The target is a TonB C-terminal domain-containing protein from Betaproteobacteria; proteins of the TonB family help power transport across the outer membrane of bacteria. The sequence modelled here may be one domain of it.

Target sequence: MACLTVALALVGCSGPAPVSAPPAPAAPRPGASSAPPSSLGVAPAPALRSQQALERYAAQRLAEQNADRVYLGKPPDILLAVPVLRVDLHADGTVRRITVLREPRQAKDTVQLAIAAVHRGAPYGDLSRMPEPRMFVETFLFDEARRFKPRGLQ

The binder is a nanobody, a single antibody domain that recognizes its target mainly through three loops, CDR1 to CDR3. Residues in both chains are numbered sequentially along the sequences shown.

Starting nanobody: QVQLQESGGGLVQAGGSLRLSCTASGRTSSIKSMGWFRQAPGKDREFVAAILFGVNIKDNAGSVKGRFTISRDNAKNTVYLQMNSLKPEDTAVYYCAADTGYSLRYPEDYDYWGQGTQVTVSS

Predicted starting complex, target first:
């Protein structure tokens, strides 16, 4: 089709510069606005300064914000599934991107359960004092009831 | 490698409704979320709504909560934005965006963008 529509046409139709949002407008981004989101009765996000602190806090946030979907104590000898996610974060601890590092062969819906749990756990601290990349990797130890324990709580 | 096409924009009186559609084509199997953003003249592009594929998570900007609903037709690679109780401040170009990484609110996190569709709400 003429508009070179197909794969190249969208690039050739130059109008959309999708990868780079238009540089002129500076949308008030939650991280960039510096508005204090914690003033509404929520404890301020802790300022985290190291990867170890982030990994520990993220596992705690996952457990706290998914309390009805986690188990405590020793994981069972045989786990239902063990998805692994990489979570990239903005400086304000909100989720930037989730990458599935390991998809289990069975109970593949546990990947989606883990992704939902990550979004429920956000934000993952004030990371403005940490260098890029701001990210953590978490392993989700799912039991037969489809509850999980973050490996970072072991 | 993903193309997005918006439709359904137009002129409507305040209090009216519109339904925007966004259809994805190309290598669509990699898409993990889609969202709507809008840009009024002289303002920055702002988040409107997003939906994660494969999970039941939808998110809306506070300014449109209760009035706008995002939904998805899995069979057609299409997301919709139902816009009710429209106000003049909803006037903007509405952009569809798609992402491979389960992103939600931030335009810089989205890999693919449509050309936009104009929505104009008259008083």
């Amino acid at each position: 089709m003429a508009c070179l529509t197909v794969a190249l046409a969208l690039v050739g139709c130059s109008g959309p510069a999708p990868v780079s949002a238009p540089p002129a407008p500076a949308a008030p981004r939650p991280g960039a606005s510096s508005a204090p989101p914690s003033s509404l009765g929520v404890a301020p996000a802790p300022a985290l300064r190291s990867q170890q602190a982030l990994e520990r806090y993220a596992a705690q946030r996952l457990a706290e914000q998914n309390a009805d979907r986690v188990y405590l104590g020793k994981p069972p000898d045989i786990l239902l599934a063990v998805p692994v996610l990489r979570v990239d974060l903005h400086a304000d601890g909100t989720v930037r991107r989730i990458t599935v590092l390991r998809e289990p062969r069975q109970a593949k819906d546990t990947v989606q359960l883990a992704i939902a749990a990550v979004h429920r756990g956000a934000p993952y601290g004030d990371l403005s004092r940490m260098p890029e990349p701001r990210m953590f990797v978490e392993t989700f130890l799912f039991d037969e009831a489809r509850r999980f324990k973050p490996r970072g709580l072991q | 490698q993903v193309q997005l096409q918006e439709s359904g924009g137009g002129l409507v009186q305040a209090g009216g409704s519109l339904r925007l559609s966004c259809t994805a084509s190309g290598r669509t199997s990699s898409i993990k979320s889609m969202g709507w953003f809008r840009q009024a003249p002289g303002k920055d592009r702002e988040f409107v709504a997003a939906i994660l594929f494969g999970v039941n998570i939808k998110d809306n900007a506070g300014s449109v909560k209760g009035r706008f609903t995002i939904s998805r037709d899995n069979a057609k690679n299409t997301v919709y934005l139902q816009m009710n109780s429209l106000k003049p401040e909803d006037t903007a170009v509405y952009y569809c965006a798609a992402d491979t990484g389960y992103s939600l609110r931030y335009p810089e996190d989205y890999d693919y963008w449509g050309q936009g569709t104009q929505v104009t709400v008259s008083s």

The site combines three surfaces of the target. A helix presents Gln112, Ile115, Ala116, His119 and Arg120; a strand carries Arg96, Arg97 and Ile98; and nearby loops add His90, Asp92, Thr94 and Val95. In the starting design, CDR2 lies against the helix through Leu52, Val55 and Ile57. CDR3 spans the helix, strand and loops, with Tyr102 resting on the target's Ile98 and Ile115, and Asp99 and Asp111 forming salt bridges with its Arg97. A few framework residues also touch prolines near the start of the target chain.

Structures and outcomes alike are computed, not measured: each verdict on binding reflects how a structure prediction model rates the modelled interface. Each step tests one mutation on the template, the best design so far.

### Step 1: Asp109→Glu

Asp109 sits in CDR3, where it hydrogen-bonds to the target's His90 and lies against Arg96. The mutation to glutamate keeps the negative charge but lengthens the side chain.

The variant is a far poorer predicted binder, and the template is unchanged. The model no longer places the nanobody with confidence, so there are no new contacts to compare. Since the charge is preserved, the extra length is the likely problem.

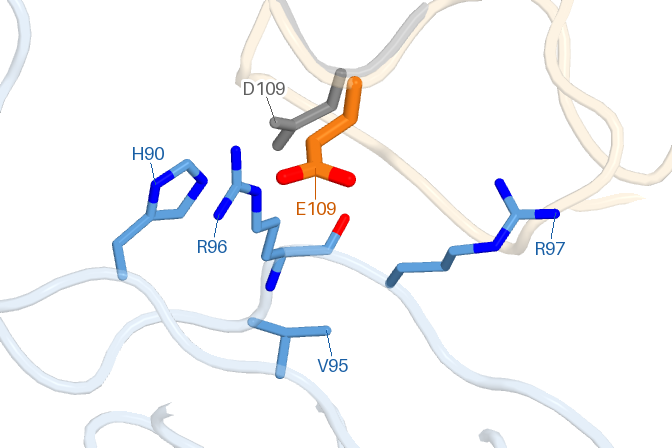
Asp109→Glu in CDR3, with the old side chain in gray, the new one in orange and the target's His90, Val95, Arg96 and Arg97 in blue. Dashes in these pictures mark polar contacts in a single prediction; a bond that most other predictions lack is treated as absent in the text.

### Step 2: Leu52→Ala

Leu52, in CDR2, rests on the target's His119, on the helix. Alanine is also nonpolar but much smaller.

This is a far poorer predicted binder, so Leu52 stays. Again the model finds no placement it trusts. The loss of nonpolar bulk beside His119 probably matters.

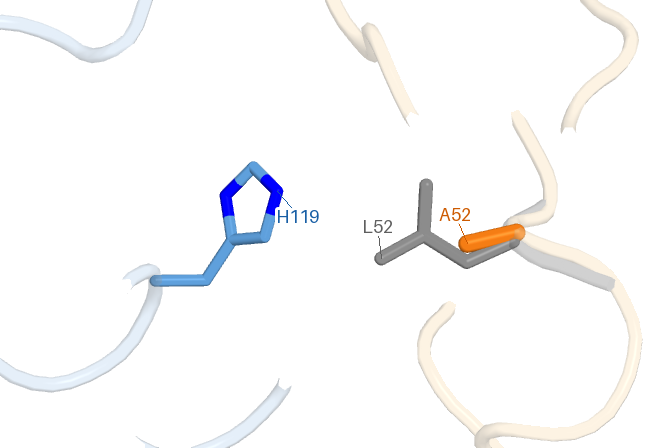
Leu52→Ala in CDR2, shown beside the target's His119.

### Step 3: Gly54→Thr

Gly54 is at the CDR2 surface, making only marginal contact with the target's Gln112. Threonine introduces a branched side chain where there was none.

The template survives this step too, as the mutant is a far poorer predicted binder with no reliable pose. The added bulk may be hard to fit between CDR2 and the helix, though without a trusted pose this remains an inference.

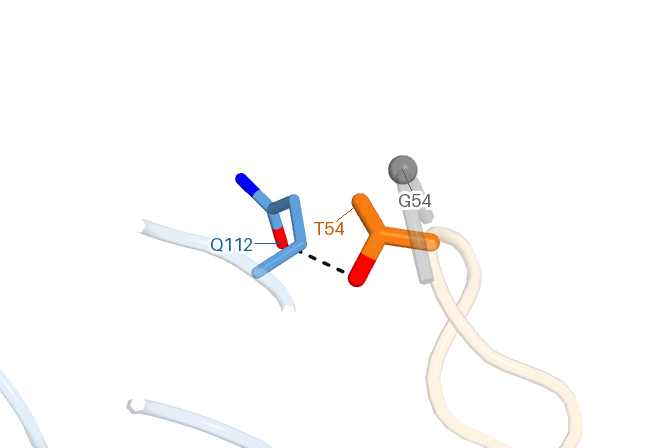
Gly54→Thr in CDR2, near the target's Gln112.

### Step 4: Asp99→Tyr

Asp99, early in CDR3, forms a salt bridge with the target's Arg97. Tyrosine is larger, aromatic and uncharged.

Predicted binding becomes far poorer, and the mutation is dropped. The model loses confidence in the whole arrangement. Tyrosine cannot replace the negative charge that faces Arg97, which is a plausible reason for the result.

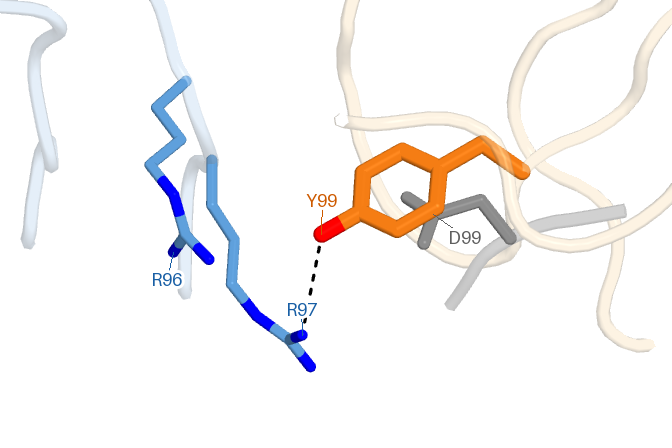
Asp99→Tyr in CDR3, with the target's Arg96 and Arg97.

### Step 5: Leu104→Met

Leu104 in CDR3 shares the target's His119 with Leu52, resting on it from another loop. Methionine is similar in size and also nonpolar, but its side chain is unbranched and more flexible.

Even so, the variant is a far poorer predicted binder, and the template keeps Leu104. No confident pose emerges. The difference in shape may contribute, but the contacts do not explain so large an effect from so modest a change.

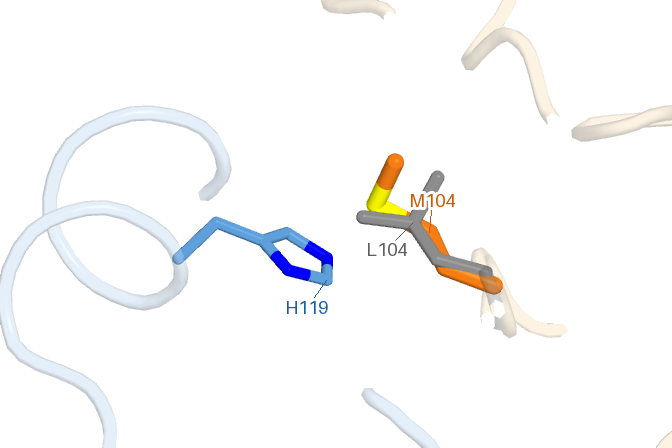
Leu104→Met in CDR3, against the target's His119.

### Step 6: Ile57→Tyr

Ile57, toward the end of CDR2, lies on the target's Ala116. The mutation replaces a compact nonpolar side chain with a larger aromatic one that also carries a hydroxyl group.

The result is a better predicted binder, and Tyr57 enters the template. The pose shifts, and Tyr57 touches His119 as well as Ala116. Its greater reach along the helix probably helps.

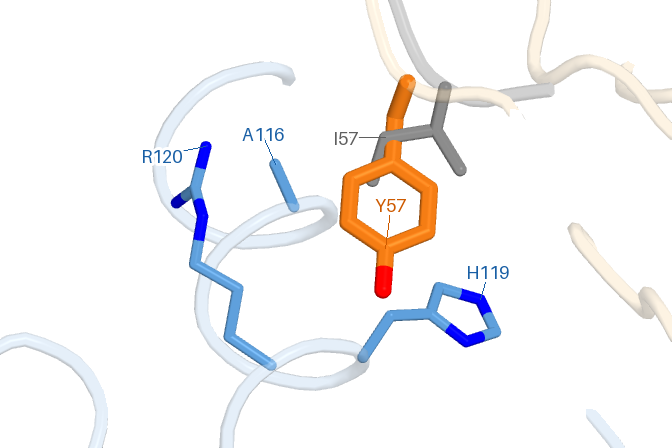
Ile57→Tyr in CDR2, with the target's Ala116, His119 and Arg120.

### Step 7: Tyr106→Phe

Tyr106 in CDR3 lies against the target's His90 and Thr94 and hydrogen-bonds to Thr94. Phenylalanine keeps the aromatic ring but lacks the hydroxyl.

The mutant is a poorer predicted binder, so Tyr106 remains. Phe106 still rests on Thr94, but the hydrogen bond and the contact with His90 are gone. Losing the polar group is the likely cost.

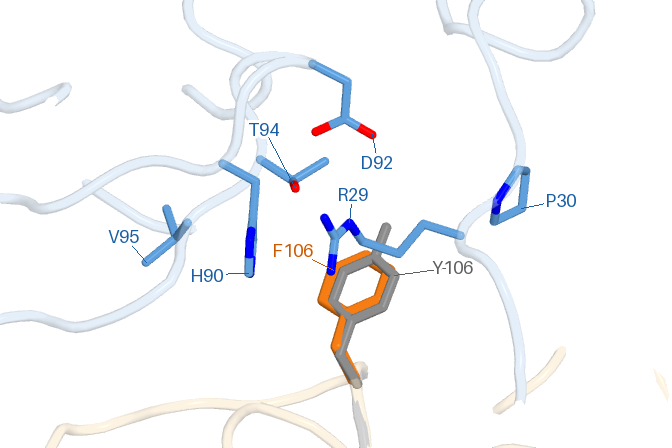
Tyr106→Phe in CDR3, with the target's His90, Asp92, Thr94 and Val95 among the residues drawn.

### Step 8: Thr100→Val

Thr100 in CDR3 hydrogen-bonds to the target's Arg97. Valine has nearly the same size and shape but no hydroxyl.

This change gives a poorer predicted binder and is not kept. Val100 makes only slight contact with Arg97. With size almost constant, the missing hydrogen bond is the natural suspect.

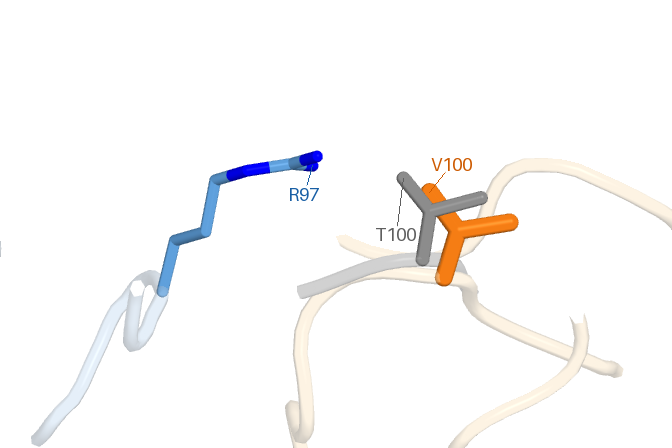
Thr100→Val in CDR3, facing the target's Arg97.

### Step 9: Tyr57→Leu

This step returns to position 57, where the template's Tyr57 covers the target's Ala116 and His119. Leucine is nonpolar like the original isoleucine, and smaller than tyrosine.

It is a poorer predicted binder than the template, which retains Tyr57. The pose shifts, yet Leu57 still touches both Ala116 and His119. The list of contacts therefore does not explain the drop; the loss of the aromatic ring and its hydroxyl may.

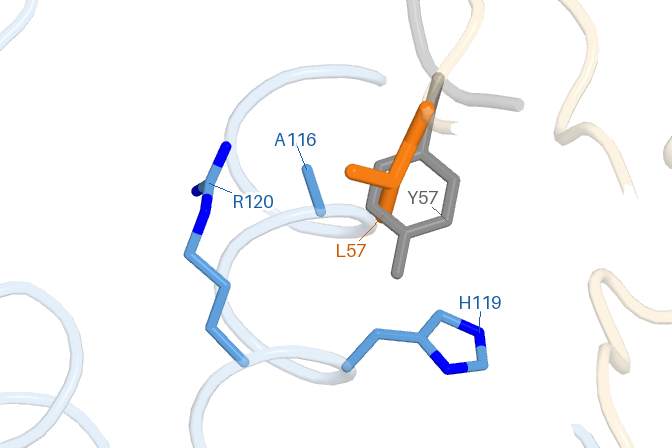
Tyr57→Leu in CDR2, with the target's Ala116, His119 and Arg120.

### Step 10: Tyr102→Leu

Tyr102 is central to CDR3. Its side chain lies on the target's Ile98 and Ile115, joining strand to helix, while its backbone hydrogen-bonds to His119. Leucine is nonpolar but smaller and not aromatic.

The outcome is a far poorer predicted binder, with no dependable pose, and Tyr102 is retained. Nonpolar character alone seems insufficient here; the size of the aromatic ring probably counts.

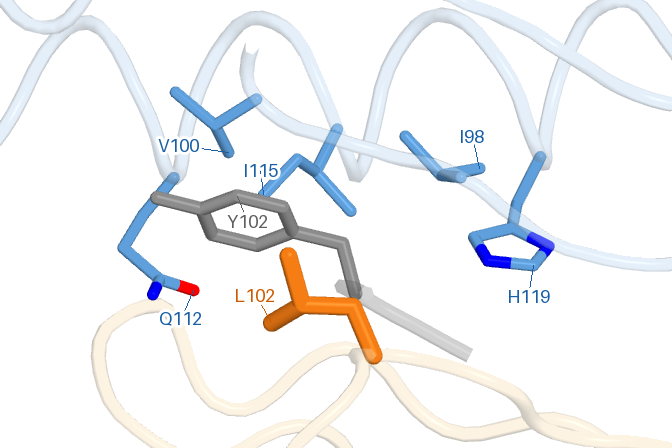
Tyr102→Leu in CDR3, with the target's Ile98, Val100, Gln112, Ile115 and His119.

### Step 11: Tyr106→His

Position 106 is tested again. The template's Tyr106 lies on the target's His90 and Thr94 and hydrogen-bonds to Thr94. Histidine is smaller, but still aromatic and polar.

This variant is a better predicted binder and becomes the template. As the pose shifts, His106 keeps its contact with His90 and its hydrogen bond to Thr94, while Thr100 loses its hydrogen bond to Arg97. A smaller side chain that stays polar seems to suit this spot, though the shift in pose may also play a part.

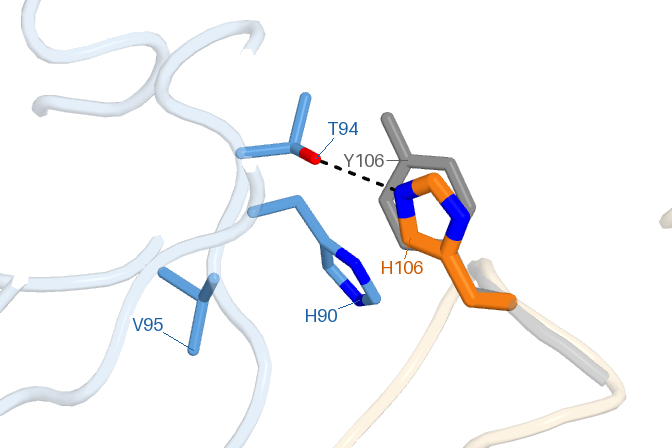
Tyr106→His in CDR3, with the target's His90, Thr94 and Val95.

### Step 12: Val55→Ser

In the current template, Val55 of CDR2 touches the target's Gln112 and Ala116. Serine is smaller and polar.

The mutation yields a better predicted binder, and Ser55 is carried forward. After another shift in pose, Ser55 touches Gln112 but no longer Ala116, while Leu52 gains contact with Ile115. A small polar side chain plausibly suits polar Gln112, and the new Leu52 contact may help too.

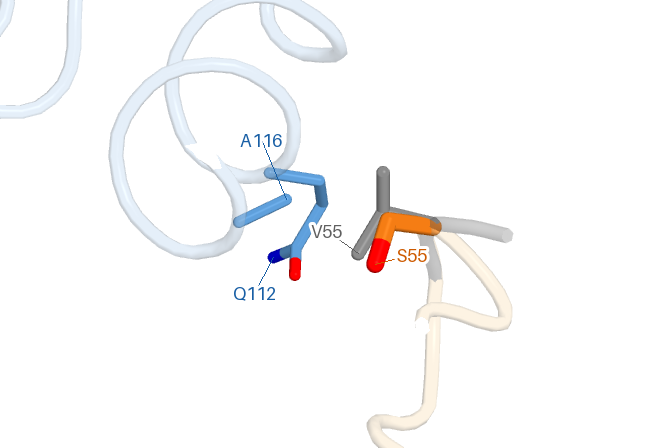
Val55→Ser in CDR2, with the target's Gln112 and Ala116.

### Step 13: Tyr102→Asp

Tyr102 now hydrogen-bonds to the target's Gln112, in addition to resting on Ile98 and Ile115 and making its backbone bond to His119. Aspartate is smaller and negatively charged.

It proves a far poorer predicted binder, and the template is unchanged. Asp102 still touches both isoleucines and keeps the backbone bond, but the Gln112 bond disappears. Elsewhere, Leu52 loses Ile115 and Gly101 loses its backbone bond to Ile98, although Ser103 and His106 find new partners. A charge beside two nonpolar isoleucines is a likely source of trouble.

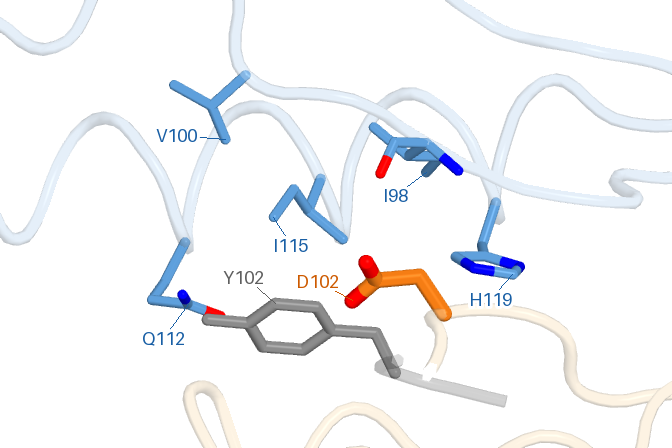
Tyr102→Asp in CDR3, with the target's Ile98, Val100, Gln112, Ile115 and His119.

### Step 14: Tyr102→Trp

The same tyrosine, with the same contacts, is replaced by tryptophan, which is larger and still aromatic.

Predicted binding is about level with the template, which keeps Tyr102. The pose shifts; Trp102 rests on Ile98, Ile115 and Gln112 and preserves the backbone bond to His119, but the side-chain hydrogen bond to Gln112 is lost. Broader contact may offset that loss.

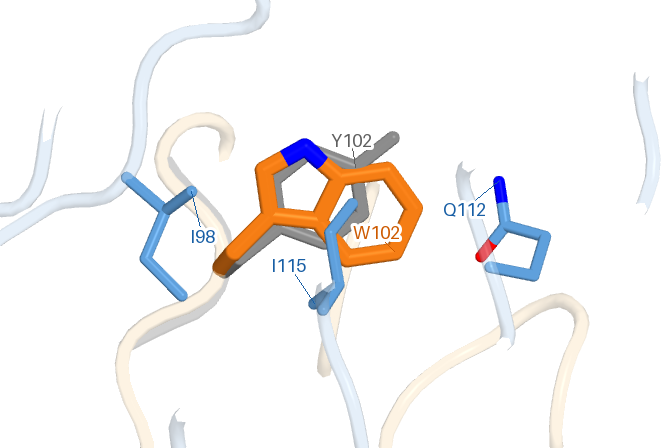
Tyr102→Trp in CDR3, with the target's Ile98, Gln112 and Ile115.

### Step 15: Gly101→Lys

Gly101 in CDR3 pairs with the target's Ile98, backbone to backbone. Lysine adds a long, positively charged side chain.

The model sees little difference in predicted binding, and Gly101 stays. The backbone pairing persists in a shifted pose, and Lys101 lies along Arg97, while Ser103 loses its bond to the backbone of Arg96. Lysine and Arg97 are both positively charged, which may limit the value of the added contact.

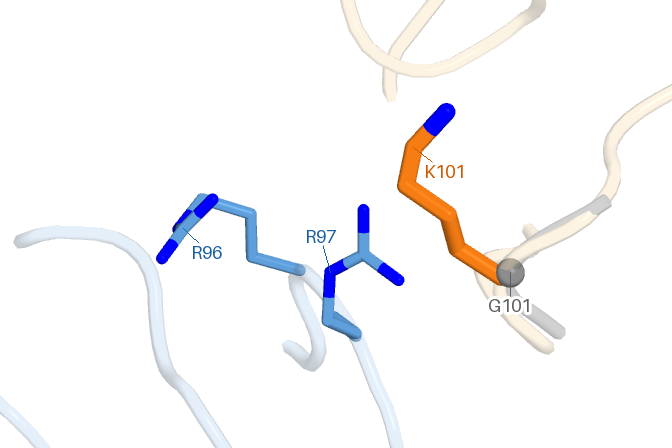
Gly101→Lys in CDR3, with the target's Arg96 and Arg97.

### Step 16: Tyr112→Met

Tyr112, near the end of CDR3, has no steady contact with the target. Methionine is nonpolar and lacks the aromatic ring.

The variant is essentially an equal predicted binder, so the template stands. The pose shifts, but Met112 makes no steady contact either, consistent with a position that contributes little directly.

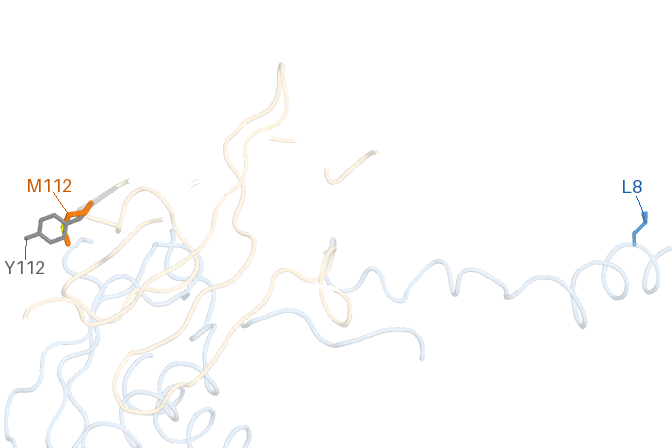
Tyr112→Met in CDR3, with the target's Leu8.

### Step 17: His106→Arg

His106 lies on the target's His90 and hydrogen-bonds to Thr94. Arginine is longer and positively charged.

No clear change in predicted binding follows, and His106 is retained. In the shifted pose, Arg106 still rests on His90 and forms a salt bridge with Asp92, but the Thr94 bond is gone and Glu108 loses its contact with His90. These gains and losses may roughly cancel.

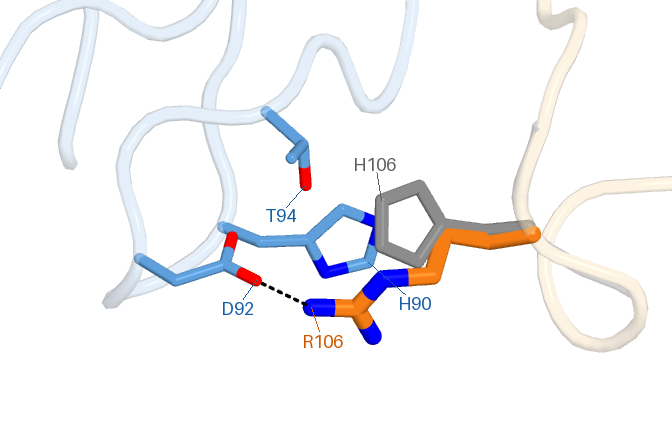
His106→Arg in CDR3, with the target's His90, Asp92 and Thr94.

### The final design and what this target wants

The best design is the template from step 12, which combines Ile57→Tyr, Tyr106→His and Val55→Ser. It is a far better predicted binder than the starting nanobody, and its modelled interface is confident.

Final nanobody: QVQLQESGGGLVQAGGSLRLSCTASGRTSSIKSMGWFRQAPGKDREFVAAILFGSNYKDNAGSVKGRFTISRDNAKNTVYLQMNSLKPEDTAVYYCAADTGYSLRHPEDYDYWGQGTQVTVSS

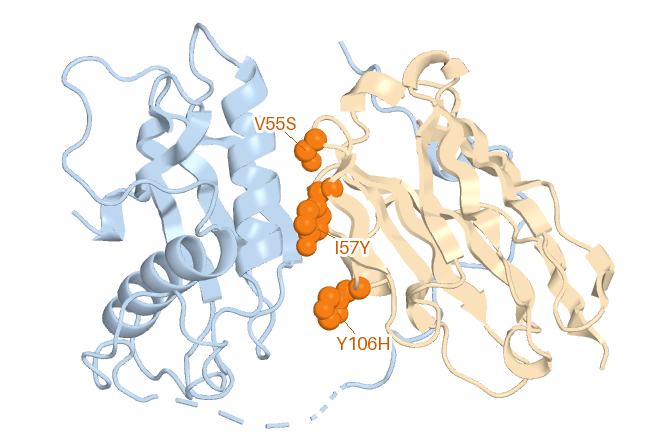
The whole modelled complex, with the target in pale blue, the nanobody in pale orange and the three changed side chains as orange spheres.

Against the target's helix, the predictions favor nonpolar bulk at Leu52 and Leu104, both beside His119; neither alanine at 52 nor methionine at 104 is tolerated. Position 57 favors tyrosine over isoleucine or leucine. Position 55 does better with small, polar serine than with valine, while Gly54 should not be exchanged for threonine.

Between helix and strand, position 102 calls for a large aromatic side chain: tyrosine and tryptophan fare alike, whereas leucine and aspartate fail badly. At 101, lysine is tolerated while the backbone pairing with Ile98 remains.

Near the strand and loops, Asp109 appears to need both its charge and its short length. Position 106 favors a polar side chain, with histidine ahead of tyrosine, arginine about equal to histidine, and phenylalanine disfavored.

Lessons around Arg97 are less certain. Replacing Asp99 or Thr100 hurts in earlier templates, yet neither residue contacts the target in the final model. Keeping both is the cautious choice. Position 112 looks freer to vary, though methionine is the only replacement tried there.